A nanobody against a Caproiciproducens HPr protein

The surface this nanobody covers is a short helical stretch, with neighbouring loops and strands, on an HPr family phosphocarrier protein from Caproiciproducens. All structures, and all gains and losses in binding, are computational estimates rather than measurements.

Target: MVQVRVMDRNGLHARPASRIAGIALAHPGAVYLEKDGVRCNAKKVMEIMGFNFIYGDLVSVIAPGRSGDQVEKSIGSVIMSSEDH

Starting nanobody: QVQLQESGGGLVQAGGSLRLSCAASGIDFSSYNAAWYRQTPGKQRERIAIILIDGSTFYVDSVKGRFTISRDDAKNTMYLQMNSLIPEDTAVYYCNLWNWRDGRRSQFWGRGTQVTVSS

Co-folded model of the target and the binder:
Amino acid sequence: MVQVRVMDRNGLHARPASRIAGIALAHPGAVYLEKDGVRCNAKKVMEIMGFNFIYGDLVSVIAPGRSGDQVEKSIGSVIMSSEDH
Amino acid sequence: QVQLQESGGGLVQAGGSLRLSCAASGIDFSSYNAAWYRQTPGKQRERIAIILIDGSTFYVDSVKGRFTISRDDAKNTMYLQMNSLIPEDTAVYYCNLWNWRDGRRSQFWGRGTQVTVSS
């Protein structure tokens, strides 16, 4: 797993949530985002947005199984990104 | 004016059950994700159960299997069924609504209801 902080001041709103789901959907195995011991399915934009991930939150990206570490790193990079100029 | 009012709290013996309600006014409840939080004195507020607009539910491990969150959008009301209560469940319980609109978060809190579980 990879643990990162949300660096977008608007949190994981529609655009980063869609990017995360796109990466997760390309992976054949399960992909989760976890905050405070509760995980959501990272393949579902509505779950990512509904979990209310905000700026500064510590989030775990969890993709068990083969090639999971690459998807974890890719999603972690999106979570740490800011869309502000 | 938006108001969230929790009810159904009180004193209960360990092993007992309570049902909390959160009635919303001044908003369309069906447009919001909802959650129950709880807080003990001196600690941060903890989110324990979530119900999304699509009805999906999520729980922290400490309440999973014992608590059930539900919503009745027609009544603008969310519920928390609490079974097999233990003294560690003693807290003030708050309801919380939120959604994302135009890249901004809209969020509301209730005033809280006390739950006390005696051993």

Numbering is sequential along each chain, not an antibody scheme. Each candidate is made from and compared with the incumbent, the best design so far.

Is the nanobody predicted to bind better with the CDR3 mutations N99R, W100Y and G103A?

Result: Yes, better, and all three carry forward. Like the tryptophan it replaces, Tyr100 packs on target His13 and Met49, but it trades packing on target Asn10 for a backbone hydrogen bond there. Ala103 adds a methyl group against target His13, while position 99 makes no lasting contact. Either new contact could contribute.

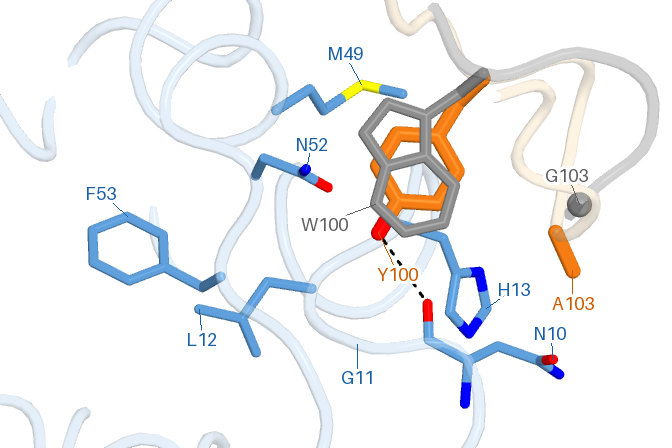
W100Y and G103A near target Asn10, His13 and Met49, with old side chains gray, new ones orange and target residues blue. Only one of the repeated predictions is pictured each time, with dashes for its possible hydrogen bonds; the text goes by what most predictions agree on, which may be fewer bonds.

If CDR3 carried W98I, D102Y and A103N, would the modelled grip be firmer?

Result: No, far less firm, with no reliable pose. The incumbent's Trp98 hydrogen-bonds to the backbone of target Gly50 and packs on target Gly50, Phe51 and Asn52. Isoleucine lacks its broad ring and side-chain donor, a plausible cause, though the mutations beside target His13 may also matter.

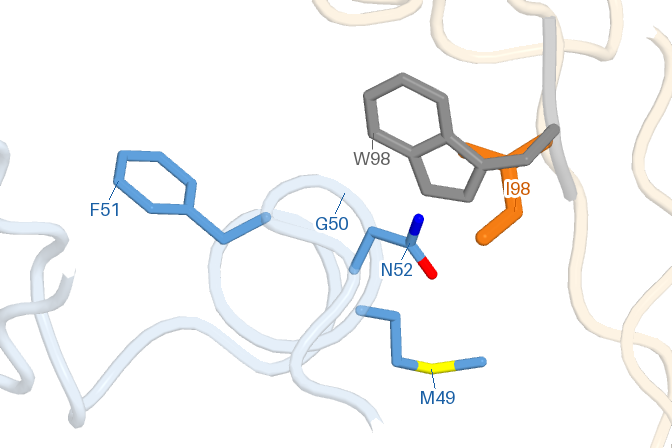
W98I near target Gly50, Phe51 and Asn52.

Do F58T in CDR2 and W98F and D102E in CDR3 give better predicted affinity?

Result: No, far poorer, and the binding position is uncertain. Threonine would cover less of target Glu47 and Phe51 than Phe58 does. Phe98 stays aromatic but lacks the indole NH. These losses cannot be separated from the change at 102.

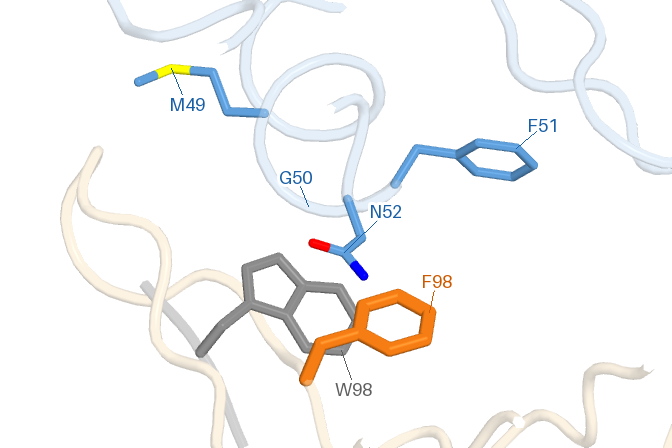
W98F near target Met49, Gly50 and Phe51.

Would R105K in CDR3 be expected to raise or lower binding?

Result: Lower it greatly, most likely; no dependable complex emerges. Arg105 rests on target Ile54 and, in the starting design, hydrogen-bonds to target Asn52. Lysine keeps the positive charge, so this lone mutation suggests that arginine's reach or flat guanidinium group matters.

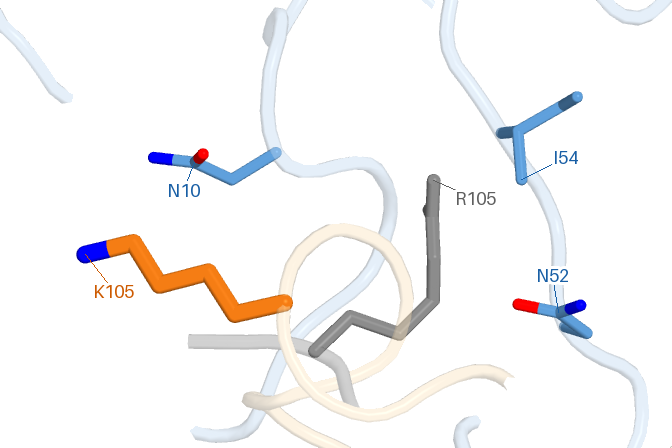
R105K overlaid on the incumbent's pose, near target Asn52 and Ile54.

Would L52E and F58Y in CDR2, with N96K in CDR3, make a stronger or weaker predicted binder?

Result: Much weaker, it seems, with no settled pose. Leu52 packs on target Glu47 and Gly50, so glutamate there could meet a like charge. Tyr58 adds a hydroxyl near target Phe51, and Lys96 puts a charge where asparagine only grazes target Asn52.

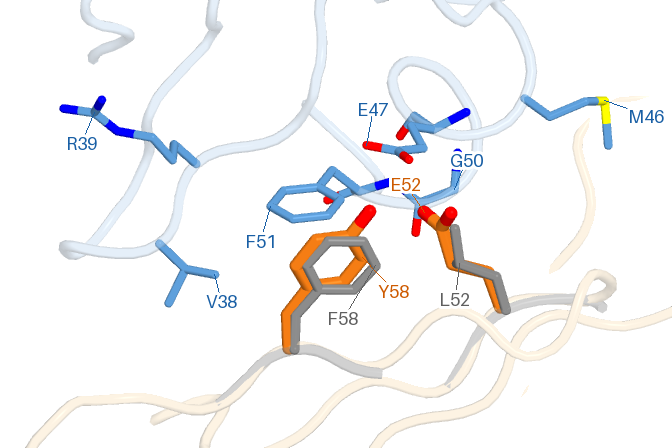
F58Y and L52E overlaid on the incumbent's pose, near target Glu47, Gly50 and Phe51.

What is the computed outcome of L52K, W98S and Y100N?

Result: Severely impaired binding, without a credible pose. Lys52 might complement target Glu47, but serine and asparagine remove the CDR3 rings covering target Gly50 and Met49. That lost packing could outweigh any attraction.

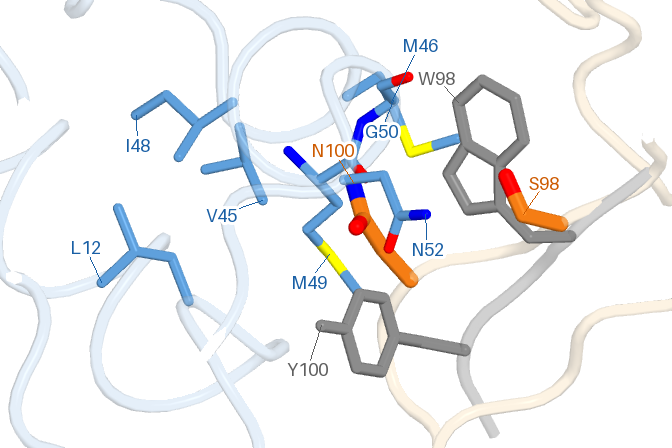
Y100N and W98S overlaid on the incumbent's pose, near target Leu12, Met49 and Gly50.

Does predicted binding improve with L52M, F58I and W98F?

Result: No, it is far worse, and the nanobody cannot be placed reliably. All three side chains around target Glu47, Gly50 and Phe51 remain hydrophobic, which suggests that shape or tryptophan's hydrogen bonding also counts.

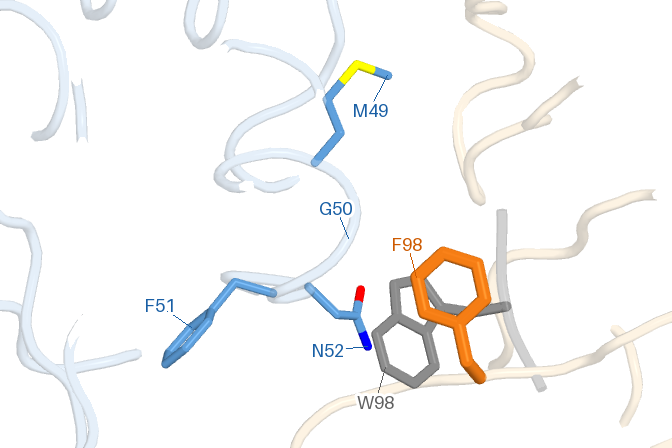
W98F near target Gly50, Phe51 and Asn52.

With I50K, L52Y and D102E, would the nanobody be expected to hold on more firmly?

Result: No, far less firmly, with no clear pose. Ile50 in CDR2 packs on target Phe51, where lysine could bury a charge. Tyr52 may crowd target Gly50, while Glu102 lengthens a side chain that makes little contact.

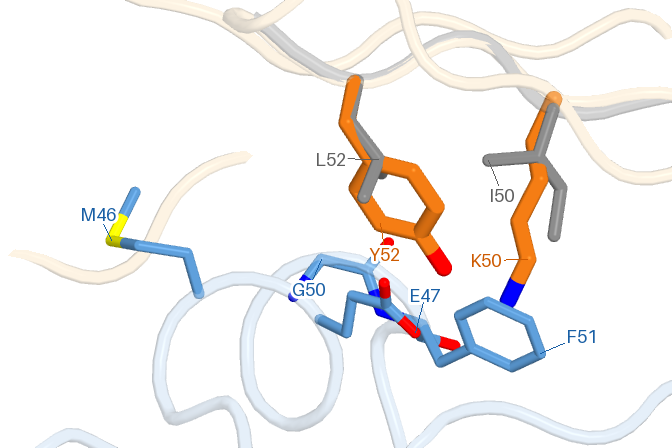
L52Y and I50K overlaid on the incumbent's pose, near target Glu47, Gly50 and Phe51.

Does D102G give better computed affinity than the incumbent has?

Result: Yes, better affinity, and the mutation is kept. This CDR3 position only brushes target His13 and Ala14, before and after, so contacts do not explain the gain. Shedding a charge or freeing the loop's backbone might.

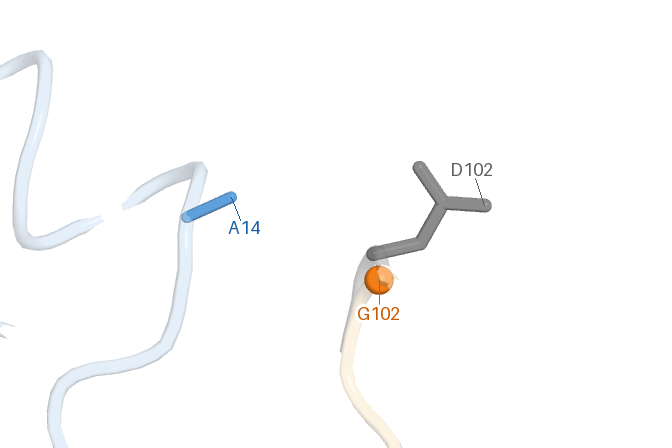
D102G near target Ala14.

Are S31I, Y59F and A103Q together expected to raise or lower binding?

Result: Raise it, most likely, and this candidate becomes the incumbent. Position 31 in CDR1 has no lasting contact, and position 59 in CDR2 still just grazes target Val38. Gln103 keeps alanine's packing on target His13 but loses that on target Asn10. These contacts offer no clear explanation.

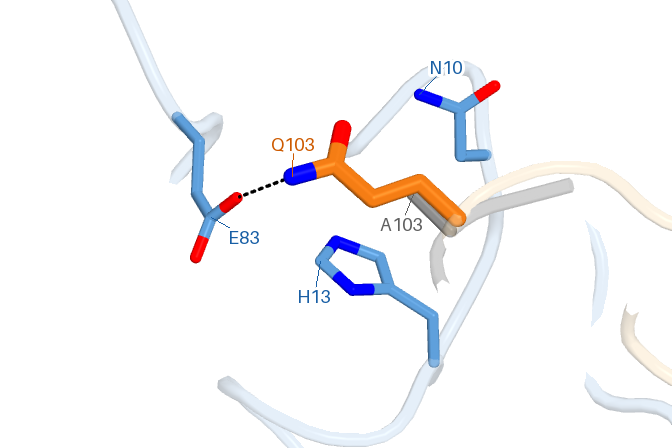
A103Q near target Asn10, His13 and Glu83.

Is a candidate with I50F, Y100H and R105Y predicted to be stronger or weaker?

Result: Far weaker, it seems, and its placement is unresolved. The incumbent's Tyr100 bonds to the backbone of target Asn10 and Leu12, which the shorter histidine may not reach. Tyr105 gives up the arginine that bonds to target Asn52, and Phe50 may crowd target Phe51.

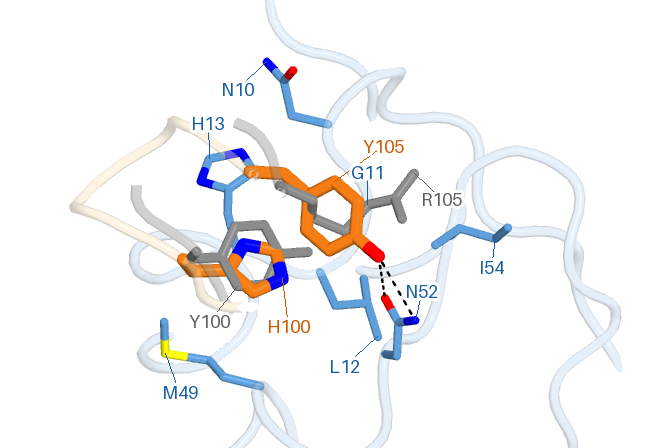
Y100H and R105Y near target Asn10, Leu12, Asn52 and Ile54.

How does modelled binding respond to I31S, Y100W and Q103G?

Result: It is greatly impaired, although these are all starting residues. Trp100 still packs on target Leu12, His13 and Met49, but bonds to the Met49 backbone instead of the Asn10 loop. Gly103 only skims target Asn10 and His13, Trp98 loses target Met49, and position 31 stays out of contact. Together these changes may seat CDR3 less well.

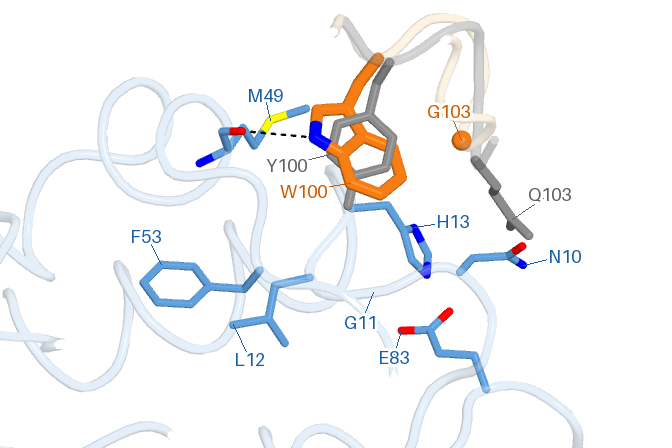
Y100W and Q103G near target Asn10, Leu12, His13 and Met49.

Is the nanobody predicted to bind better with L52I, F58M and, in CDR3, R104Y?

Result: No, worse. Ile52 keeps leucine's contacts, while Met58 holds target Phe51 but exchanges target Glu47 for Val38 and Cys40. Tyr104 packs on target Asn10, which arginine only grazes, and the binder's Ile53 gains target Met46. The added contacts may not make up for losing the Phe58 ring.

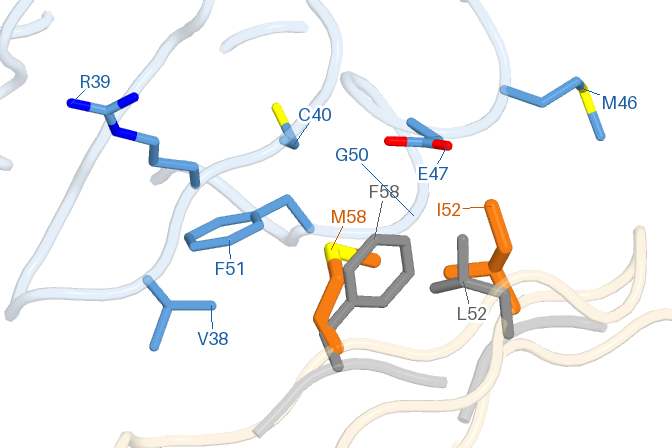
F58M and L52I near target Val38, Cys40, Glu47 and Phe51.

Would F58A, W98F and R104Q tighten the predicted hold?

Result: No, they loosen it greatly, leaving no trustworthy pose. Both Ala58 and Phe98 shrink side chains that pack on target Phe51, a likelier cause than the change at the lightly touching position 104.

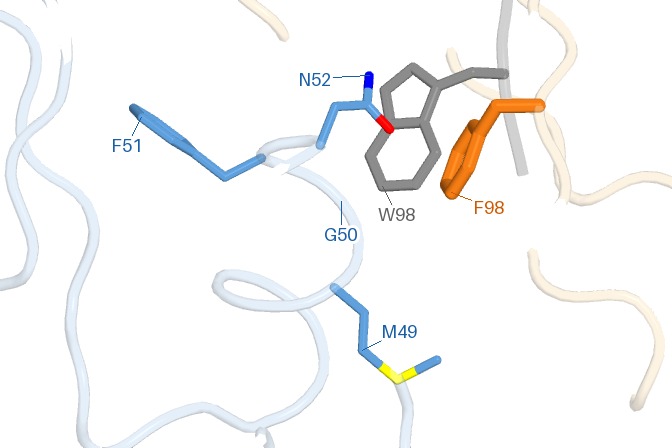
W98F near target Met49, Gly50 and Phe51.

Do F58Y, Y100N and R104Y give better modelled affinity?

Result: No, far poorer, with the pose in doubt. Asn100 probably cannot both cover target Met49 and reach the backbone of target Asn10 and Leu12. The new tyrosines, near target Phe51 and Asn10, may also contribute.

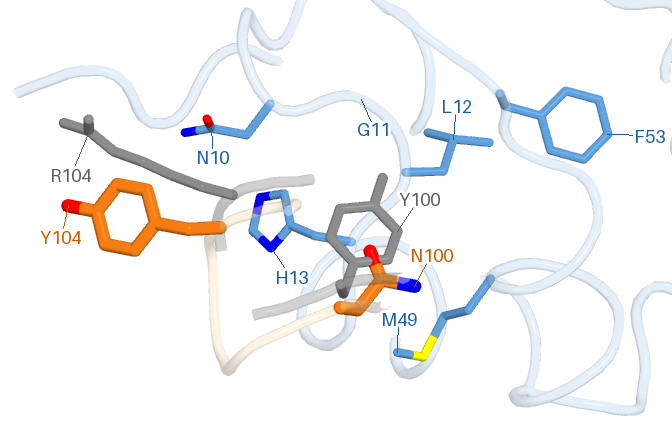
Y100N and R104Y near target Asn10, Leu12 and Met49.

Should F58D, Y100H and R105K raise or lower predicted binding?

Result: Lower it sharply, most likely, with no convincing complex. R105K is already costly alone. Asp58 also replaces a ring with a negative charge near target Glu47, and His100 shortens the reach toward target Asn10.

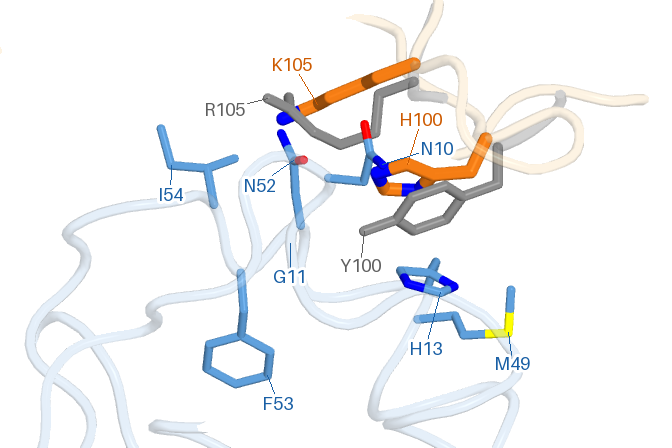
Y100H and R105K overlaid on the incumbent's pose, near target Asn10, His13 and Asn52.

Would I50Y, W98V and R105N make a stronger or weaker candidate, as computed?

Result: Much weaker, it seems, and no pose is well supported. Val98 and Asn105 shrink both side chains that meet target Asn52, while Tyr50 adds bulk against target Phe51. Any could disturb the fit.

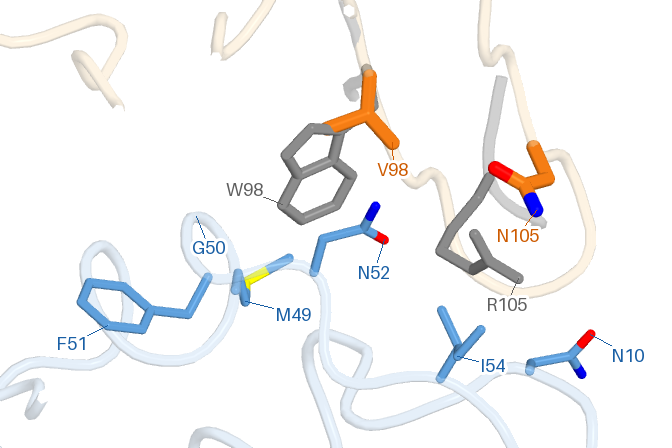
W98V and R105N near target Gly50, Asn52 and Ile54.

What is the predicted effect of N33L in CDR1 with I50S and Y100D?

Result: Heavily impaired binding, without a reliable pose. Ser50 and Asp100 put small polar groups where larger side chains cover target Phe51 and Met49, probably costing packing. Leu33 replaces a residue that only brushes target Gly50.

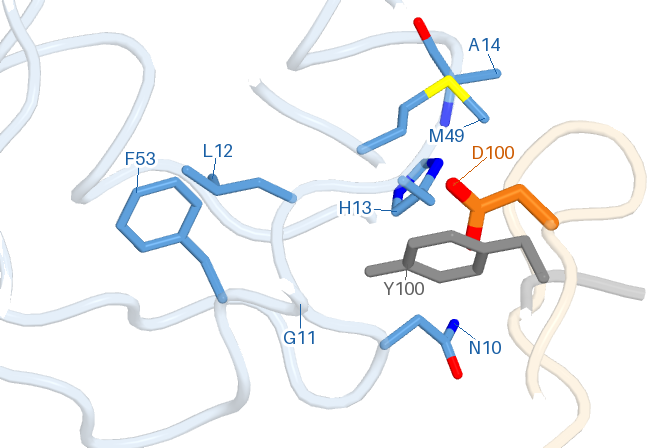
Y100D near target Asn10, Leu12, His13 and Met49.

The best design carries S31I, Y59F, N99R, W100Y, D102G and G103Q. It is predicted to bind far better than the starting nanobody, with a confidently modelled interface.

Final nanobody: QVQLQESGGGLVQAGGSLRLSCAASGIDFSIYNAAWYRQTPGKQRERIAIILIDGSTFFVDSVKGRFTISRDDAKNTMYLQMNSLIPEDTAVYYCNLWRYRGQRRSQFWGRGTQVTVSS

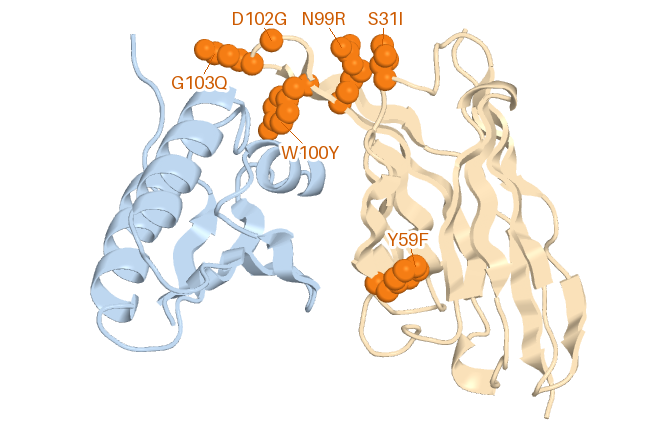
The whole final complex, with the target pale blue, the binder pale orange and side chains that differ from the start as orange spheres.

What does this target want from a binder? The predictions favor close hydrophobic packing around its Gly50 and Phe51, supplied by the binder's Ile50, Leu52, Phe58 and hydrogen-bonding Trp98. They favor tyrosine at 100, covering target Met49 while bonding to the backbone of target Asn10 and Leu12, and arginine at 105, beside target Asn52 and Ile54. Glycine suits 102, and Gln103 rests on target His13. The binder's Arg47, Val60 and Gln107 add untested contacts with target Phe51, Val38 and Asn52, respectively.

The predictions argue against lysine at 105, smaller side chains at 98 or 100, and charges at 50, 52 or 58. Only the effects of R105K and D102G are isolated, so the other preferences are inferred from mutations made together.